Antibody Variants Against the UPF0231 Protein VSAL_I2591

A surface that mixes charged and nonpolar groups poses a double problem: a binder must cover the nonpolar patches while compensating the charges it takes out of water. This site on the UPF0231 protein VSAL_I2591 of Aliivibrio salmonicida combines a helix bearing arginines and nonpolar residues with a lysine-bearing strand and an adjoining loop.

Target sequence: MDYEFKKNTLDGTYHANFSMGHEAMGRWLVEDVAKDTELLAELYKQIAAVKNTQDEWKLSGKVMTLVLTDQEVIVQENALFENSEEEFEEDIHIYDDECISVCGLEDFETMLQSWEAFIRRF

Starting antibody Fv: VH: QVQLVQSGAEVKKPGASVKVSCKAFGYTFTDQYIHWVRQAPGQGLEWVGWIDPLFGYTNYAQKFQGRVTMTRDTSISTAYMELSRLRSDDTAVYYCARDNFELQALDIWGQGTMVTVSS VL: DIQMTQSPSSVSASVGDRVTIACRASESIDDELNWYQQRPGKAPQLLIYAASSLQSGVPSRFSGSGSGTDFTLTINSLQPEDFATYYCQQGDDPRSTFGGGTKLEIK

A model of the two together, with the target as the first chain:
Amino acid sequence: MDYEFKKNTLDGTYHANFSMGHEAMGRWLVEDVAKDTELLAELYKQIAAVKNTQDEWKLSGKVMTLVLTDQEVIVQENALFENSEEEFEEDIHIYDDECISVCGLEDFETMLQSWEAFIRRF
Amino acid sequence: QVQLVQSGAEVKKPGASVKVSCKAFGYTFTDQYIHWVRQAPGQGLEWVGWIDPLFGYTNYAQKFQGRVTMTRDTSISTAYMELSRLRSDDTAVYYCARDNFELQALDIWGQGTMVTVSS
Amino acid sequence: DIQMTQSPSSVSASVGDRVTIACRASESIDDELNWYQQRPGKAPQLLIYAASSLQSGVPSRFSGSGSGTDFTLTINSLQPEDFATYYCQQGDDPRSTFGGGTKLEIK
């Protein structure tokens, strides 16, 4: 998972360009985390809490849901949860690469630190 | 007194690596980025990259990606820049500079470290 | 990356002259433009930040203006110590860039 952070000079909005298959992580980061330092602190706490355990921690955001485990981190659009009740729809539609992102826990923690480093300057 | 003090001049052969240090005094080292900027003899300033000393997060100029590594040791308030696979056009003075977040500018500069790459 | 173009590359002037140096960004950087002075054999020093704000200890004969893509450094009533090379720098993009420099020489 590779990423680059930028600030739009014209309107001051943040942009997160993630490698293919991780666009949902970038949208979650900009939309749901943004500059919320209390959420960042909670995320670090929960990352530490799931390490070397079988535990799962879930956070439902505005448009995305985050799931943390020791093995992996999943970011998924909330619309996928709504569509799961309709299960007779086209299943390939539900798992578009733009709707879900999966990465390792260490890579996720490094990404959050990189975001925090970025937003404290830019 | 706020200052950045750099390690001494280095003479290297092509293909070697160099590691330059930059020690911060008079402010909280982790509060602000450290930039590295180089200047070849008779040439202008060239931005190499920065490090956030708090997190160790770095950003490098594209030209140096894969050859430069920036690190820090917060226990001694010191930043490092290592440049590998040296070639003669890496001969330059290498500066560290503090990125003052309130000013969003490089307000304090080290004295510079001359790195000479010659066969 | 954002390209910074300085002009002129050099200028000759006399003590007491007014000198203007231009810097252009390849895309808008709002007011995130800094000016540095470098005397021969010395490290650069910050003169102006945020396009127009004077750094502490900088004489009032220095002034900066501009926003967006076009920026100007002006030195009124040039002094002997002002003969140096001047650099603009954008700090807006995470990958910072410098202009090519303007060498100010005594006439």
């Amino acid at each position: 998972m590779d990423y680059e952070f930028k600030k739009n000079t014209l309107d001051g909005t943040y942009h997160a360009n993630f490698s293919m298959g991780h666009e949902a992580m970038g949208r979650w980061l900009v939309e749901d985390v943004a500059k919320d330092t209390e959420l960042l602190a909670e995320l670090y706490k929960q990352i530490a809490a799931v390490k070397n355990t079988q535990d799962e921690w879930k956070l439902s955001g505005k448009v995305m849901t985050l799931v943390l485990t020791d093995q992996e981190v999943i970011v998924q659009e909330n619309a996928l949860f709504e569509n799961s009740e309709e299960e007779f729809e086209e299943d390939i539609h539900i798992y578009d690469d733009e709707c879900i992102s999966v990465c390792g826990l260490e890579d996720f923690e490094t990404m959050l630190q990189s975001w925090e480093a970025f937003i404290r300057r830019f | 007194q706020v200052q950045l003090v750099q390690s001494g001049a280095e003479v290297k052969k092509p293909g070697a690596s160099v590691k330059v240090s930059c020690k911060a005094f008079g402010y909280t080292f982790t509060d602000q980025y450290i930039h590295w900027v180089r200047q070849a003899p008779g040439q202008g300033l060239e931005w190499v990259g920065w490090i956030d000393p708090l997190f160790g997060y770095t950003n490098y100029a594209q030209k140096f990606q894969g050859r430069v590594t920036m690190t820090r040791d917060t226990s001694i308030s010191t930043a490092y820049m290592e440049l590998s696979r040296l070639r003669s056009d890496d001969t330059a003075v290498y500066y560290c500079a503090r990125d003052n977040f309130e000013l969003q500018a490089l307000d304090i500069w080290g004295q510079g470290t001359m790195v000479t790459v010659s066969s | 990356d954002i390209q910074m173009t300085q002009s002129p590359s050099s200028v000759s002037a006399s003590v007491g002259d007014r000198v203007t140096i231009a810097c252009r960004a390849s895309e808008s950087i709002d007011d995130e433009l800094n000016w540095y002075q470098q005397r021969p054999g010395k490290a650069p020093q910050l003169l102006i930040y945020a396009a127009s704000s004077l750094q502490s200890g900088v004489p009032s004969r220095f002034s900066g203006s501009g926003s967006g893509t076009d920026f100007t450094l002006t030195i009124n009533s040039l002094q002997p110590e002002d003969f140096a090379t001047y650099y603009c720098q954008q700090g807006d993009d995470p990958r910072s860039t410098f202009g090519g420099g303007t060498k100010l020489e005594i006439k």

All structures and binding effects here are computed, and none is measured. Binder residues are marked HC (heavy chain) or LC (light chain), and unmarked residues belong to the target. Numbering is sequential along each chain.

1. LC Gly91→Tyr adds a ring in CDR-L3, where the glycine backbone hydrogen-bonds to Arg121. Relative to the starting design, the mutation is predicted to be severely damaging. The complex cannot be modelled reliably, so contacts offer no explanation, though the ring may simply lack room.

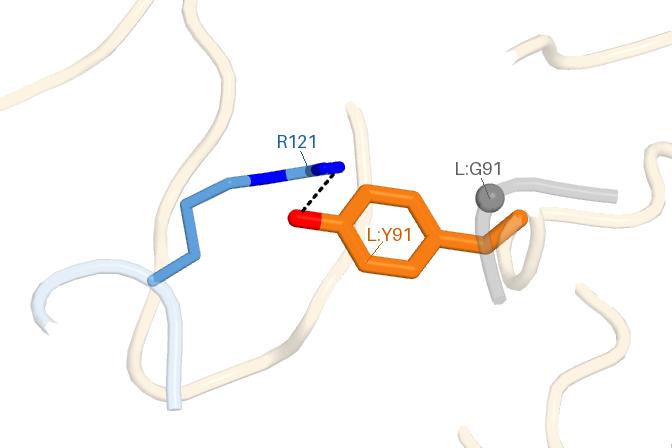
LC Gly91→Tyr is shown with Arg121, with the old residue gray, the new one orange and the target blue. These views use one predicted model apiece and draw its polar contacts as dashes; a bond that most other predictions lack is treated as absent in the text.

2. HC Gln104→Asp replaces a CDR-H3 glutamine that lies against Arg121 and hydrogen-bonds to its backbone. This variant is predicted to be damaging. Aspartate trades the hydrogen bond for a salt bridge to Arg121, which may not repay the cost of desolvating a short, charged side chain.

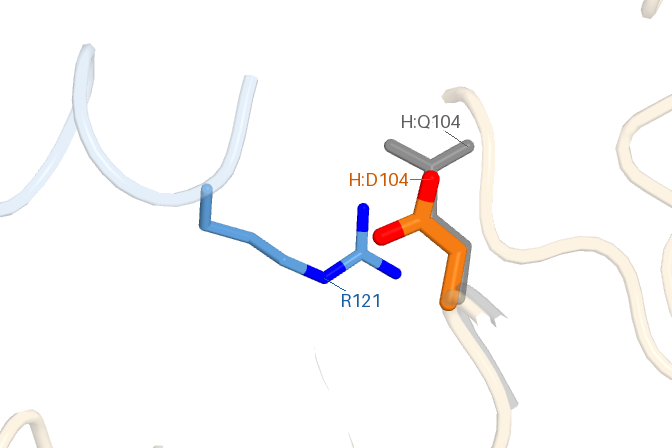
HC Gln104→Asp is shown beside Arg121.

3. HC Asp99→Trp removes a CDR-H3 carboxylate that rests against Arg121 in a salt bridge. The predicted effect is severely damaging. No dependable binding orientation emerges; lost charge pairing and added bulk are both plausible causes.

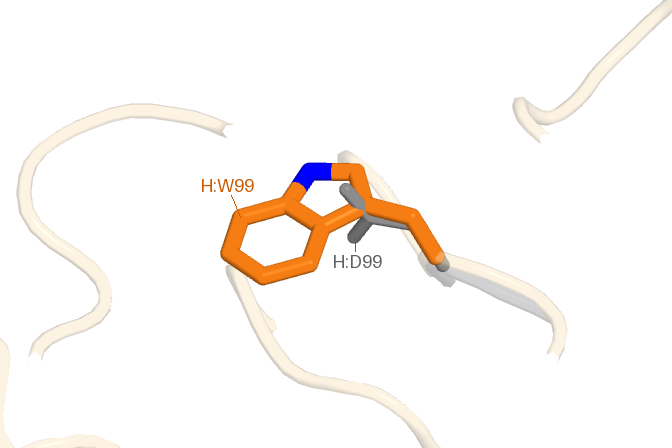
HC Asp99→Trp is shown with the old binder superimposed on the new pose.

4. HC Tyr33→Phe deletes the hydroxyl of a CDR-H1 tyrosine that hydrogen-bonds to the Ala117 backbone and contacts Arg121. The mutation is predicted to be tolerated, without gain, so the starting design remains the current lead. Phenylalanine touches both residues, suggesting that ring packing matters more than the hydrogen bond.

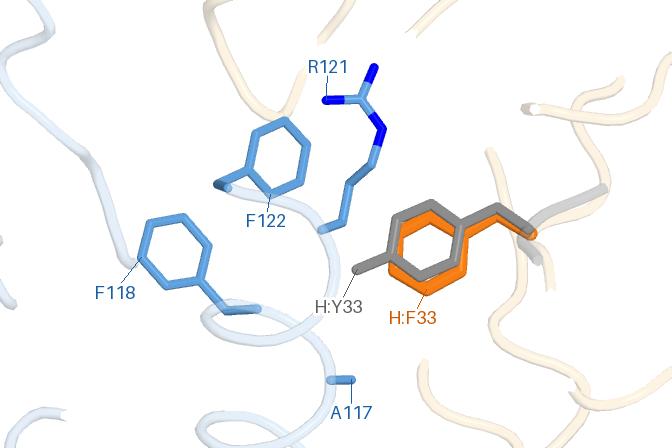
HC Tyr33→Phe appears with Ala117, Phe118, Arg121 and Phe122.

5. HC Gln104→Lys substitutes a positive side chain for the glutamine bonded to the Arg121 backbone. Predicted to be advantageous, this variant becomes the current lead. Lysine loses the hydrogen bond but lies against Arg121 despite their like charges. The contacts do not readily explain the gain, although its methylene chain may supply useful nonpolar surface.

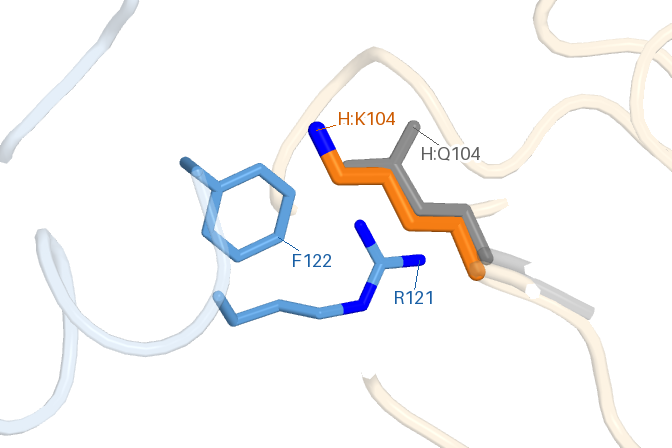
HC Gln104→Lys appears with Arg121 and Phe122.

6. HC Phe55→Lys replaces a CDR-H2 ring that covers Gln113, Glu116 and Ala117 on the helix. The change is predicted to be damaging. The binder shifts, the lysine meets Tyr3 and Thr110, and HC Thr30 and HC Tyr33 lose their hydrogen bonds to the target. The ring probably helps seat the loop on the helix.

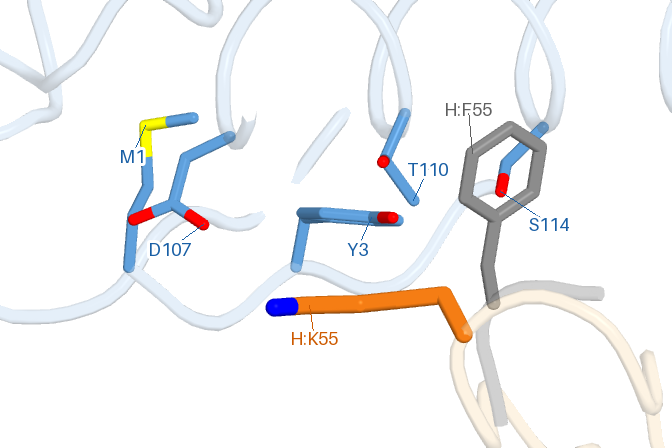
HC Phe55→Lys is shown with Met1, Tyr3, Asp107, Thr110 and Ser114, the old binder overlaid on the new pose.

7. HC Tyr33→Met puts a flexible chain in place of the tyrosine, which in the current lead bonds to the Ala117 backbone and touches Arg121 and Phe122. A slightly damaging effect is predicted. Methionine keeps the latter contacts but loses Ala117, perhaps because it fills this space less well than a ring.

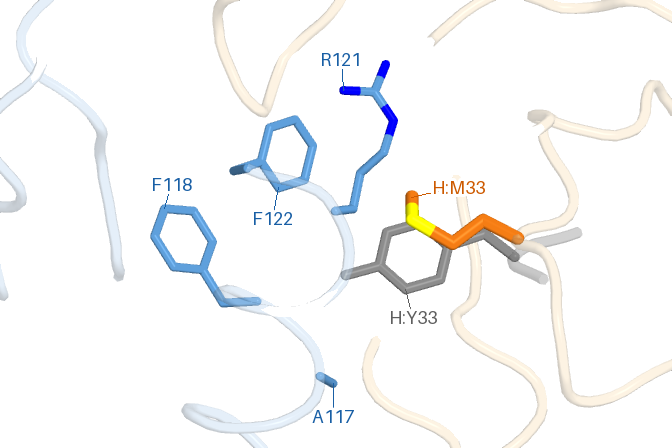
HC Tyr33→Met appears with Ala117, Phe118, Arg121 and Phe122.

8. LC Pro94→Ile alters a CDR-L3 proline nestled against Phe118 and Phe122. The exchange is predicted to be neutral and is not retained. Isoleucine contacts only Phe118, but a modest aliphatic side chain apparently suffices.

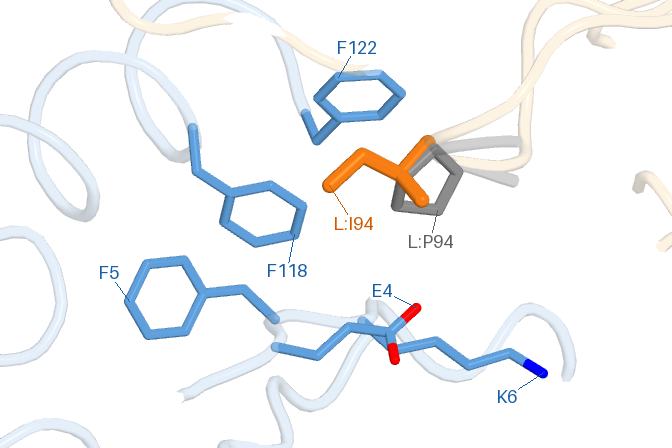
LC Pro94→Ile is drawn with Glu4, Phe5, Lys6, Phe118 and Phe122.

9. LC Ser28→Leu enlarges a CDR-L1 serine that only grazes Thr9 and Leu10. This mutation is predicted to be advantageous and joins HC Lys104 in the current lead. Leucine reaches Leu10, plausibly burying nonpolar surface on the target loop. Changes elsewhere may contribute: LC Glu32 gains a salt bridge to Arg121 and the HC Asp31 backbone bonds to Arg120, although LC Gly91 loses its hydrogen bond.

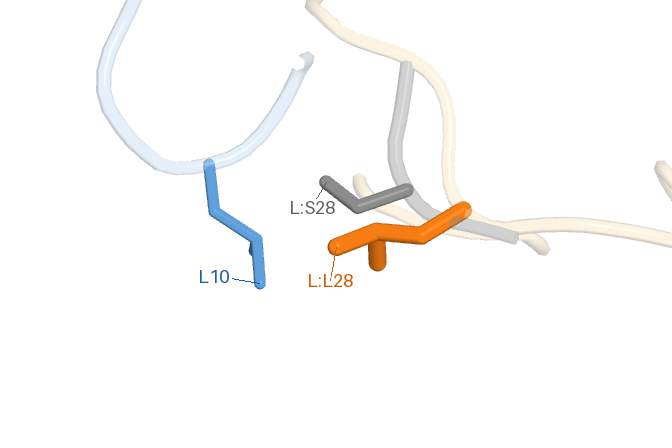
LC Ser28→Leu is shown beside Leu10.

10. LC Asp92→Phe replaces a CDR-L3 aspartate that hydrogen-bonds to Thr9. It is predicted to be tolerated, leaving the current lead unchanged. The ring lies against Lys7 and Thr9 while LC Leu28 loses contact with Leu10, so gains and losses may cancel.

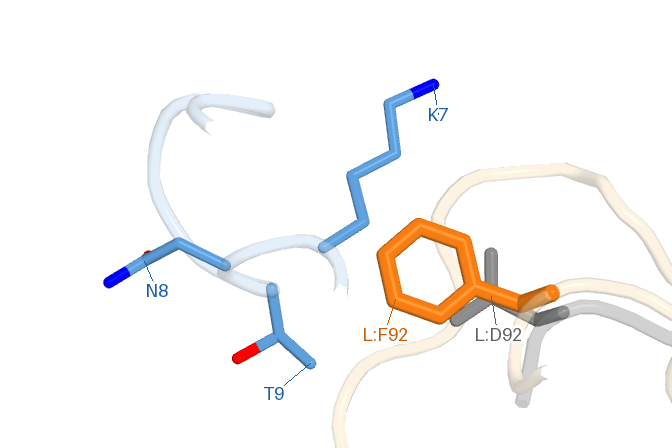
LC Asp92→Phe appears with Lys7, Asn8 and Thr9.

11. HC Thr30→Gln lengthens a CDR-H1 residue whose backbone hydrogen-bonds to Arg120. Predicted binding is essentially unchanged, and threonine stays. The bond persists, as is reasonable for an interaction made by the main chain.

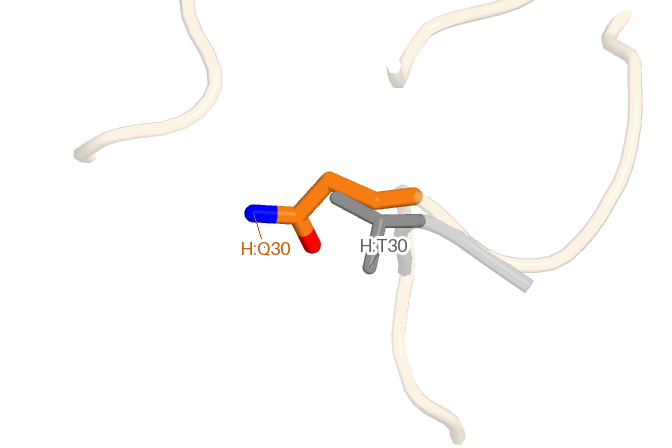
HC Thr30→Gln is shown in close-up.

12. HC Tyr57→Val shrinks a CDR-H2 residue that contacts Phe5, Ser114 and Ala117. The variant is predicted to be advantageous and becomes the current lead. Valine gives up Phe5, keeps Ser114 and Ala117, and adds Gln113, while LC Leu28 also reaches Thr9. A compact nonpolar group probably fits the helix more closely.

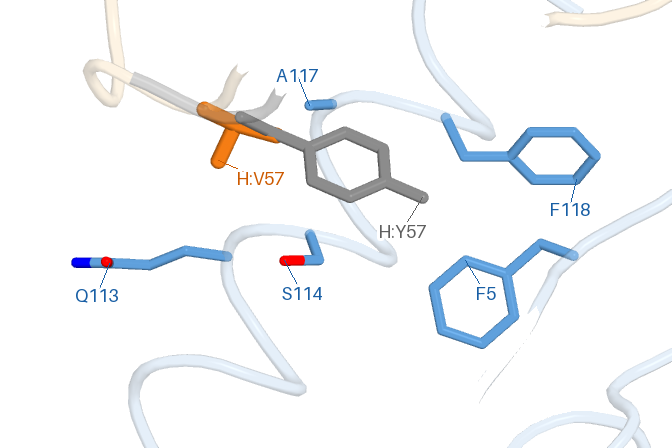
HC Tyr57→Val is drawn with Phe5, Gln113, Ser114, Ala117 and Phe118.

13. LC Asp93→Leu removes the CDR-L3 charge that pairs with Lys6. This is predicted to be damaging. Leucine merely brushes Phe122, and the neighboring contacts of LC Asp92 with Thr9 and LC Pro94 with Phe122 disappear. The salt bridge may help position this loop.

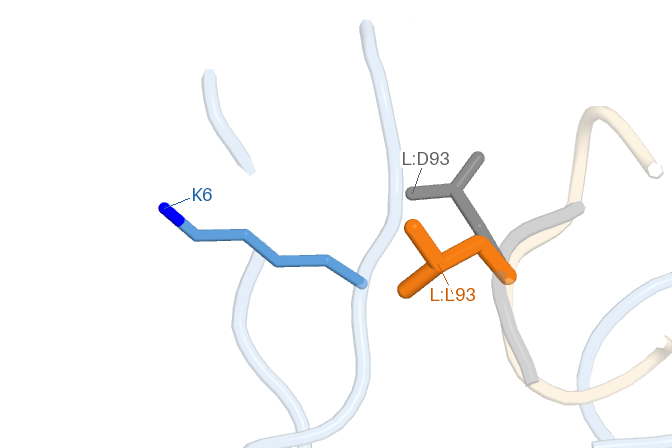
LC Asp93→Leu is shown beside Lys6.

14. HC Lys104→Ile replaces the lysine that rests on Arg121, close to the positive charges of that residue and Lys7. The mutation is predicted to be tolerated but offers no clear gain, so lysine stays. Isoleucine still lies against Arg121, suggesting that hydrocarbon contact matters more here than positive charge.

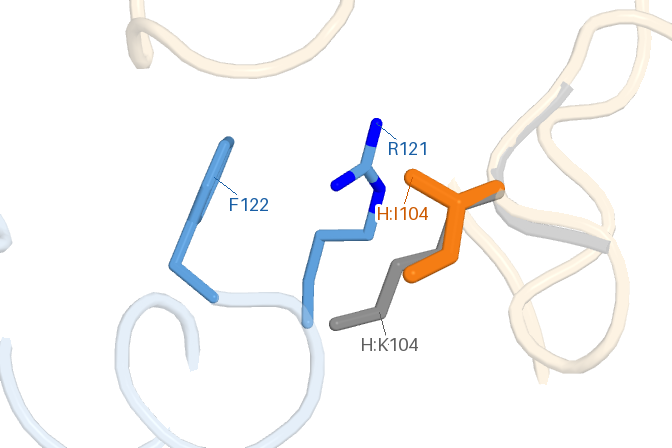
HC Lys104→Ile appears with Arg121 and Phe122.

15. LC Pro94→Phe introduces an aromatic ring where proline meets Phe118 and Phe122. The prediction is a damaging change. Phenylalanine keeps both contacts and adds Glu4, but LC Asp93 loses its salt bridge and LC Leu28 leaves Thr9 and Leu10. Bulkier than isoleucine, the ring may displace other light-chain contacts.

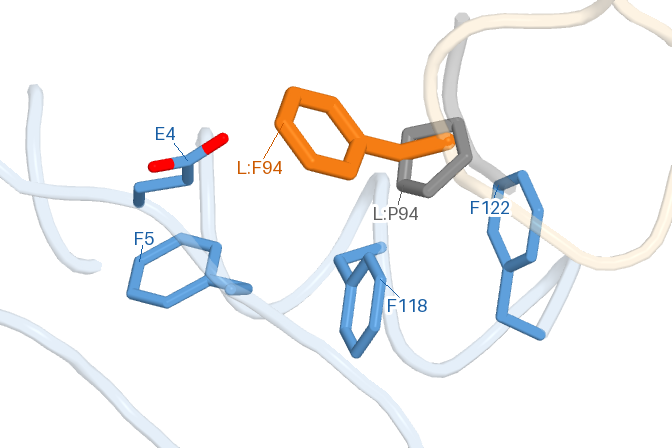
LC Pro94→Phe is drawn with Glu4, Phe5, Phe118 and Phe122.

16. LC Asp92→Trp places an indole where aspartate hydrogen-bonds to Thr9. The substitution is predicted to be neutral and is not carried forward. Tryptophan spreads over Lys7, Asn8 and Thr9, a gain perhaps offset by loss of that hydrogen bond and of the salt bridge between LC Asp93 and Lys6.

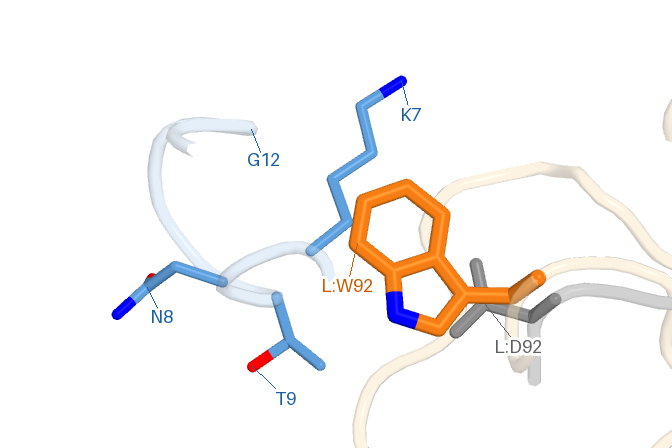
LC Asp92→Trp appears with Lys7, Asn8, Thr9 and Gly12.

17. HC Val57→Ser puts a small polar group where valine contacts Gln113, Ser114 and Ala117. The variant is predicted to be severely damaging. The binder shifts, serine only skims Tyr3, and HC Thr30 and HC Tyr33 lose their hydrogen bonds to the helix. Valine's benefit therefore seems to require nonpolar bulk as well as compactness.

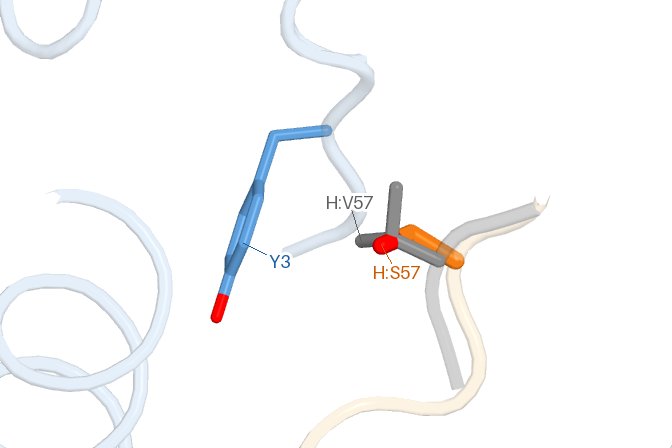
HC Val57→Ser is shown with Tyr3, the old binder overlaid on the new pose.

The best design in the series is variant 12, which carries HC Tyr57→Val/HC Gln104→Lys/LC Ser28→Leu. The combination is predicted to be strongly advantageous over the start, and its interface is modelled with confidence.

Final sequence: VH: QVQLVQSGAEVKKPGASVKVSCKAFGYTFTDQYIHWVRQAPGQGLEWVGWIDPLFGVTNYAQKFQGRVTMTRDTSISTAYMELSRLRSDDTAVYYCARDNFELKALDIWGQGTMVTVSS VL: DIQMTQSPSSVSASVGDRVTIACRASELIDDELNWYQQRPGKAPQLLIYAASSLQSGVPSRFSGSGSGTDFTLTINSLQPEDFATYYCQQGDDPRSTFGGGTKLEIK

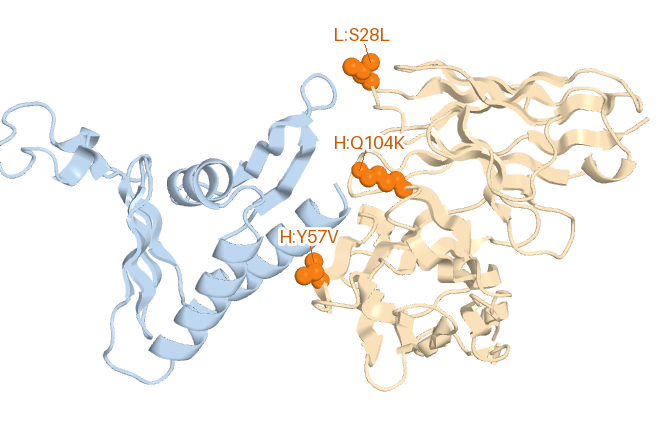
The final complex is shown with the target pale blue, the binder pale orange and side chains that differ from the start as orange spheres.

The predictions favor a binder that both pairs with and covers the helix arginines. Carboxylates at HC Asp52, HC Asp99 and LC Glu32 meet the charges of Arg120 and Arg121, while HC Tyr33, HC Leu54 and HC Phe101 lie against these residues. An aromatic ring is mildly preferred at HC position 33, and HC position 104 favors the hydrocarbon of lysine or isoleucine. The helix surface around Ala117 suits phenylalanine at HC position 55 and compact, nonpolar valine at HC position 57.

On the light chain, the predictions favor leucine at position 28 against the target's Leu10, aspartate at 93 opposite its Lys6, and proline or isoleucine at 94 against its Phe118. HC position 30 and LC position 92 accept the substitutions tried. The changes to avoid are large rings at LC positions 91 and 94 or HC position 99, loss of the LC Asp93 charge, aspartate at HC position 104, and lysine at HC position 55 or serine at HC position 57 in place of nonpolar contact with the helix.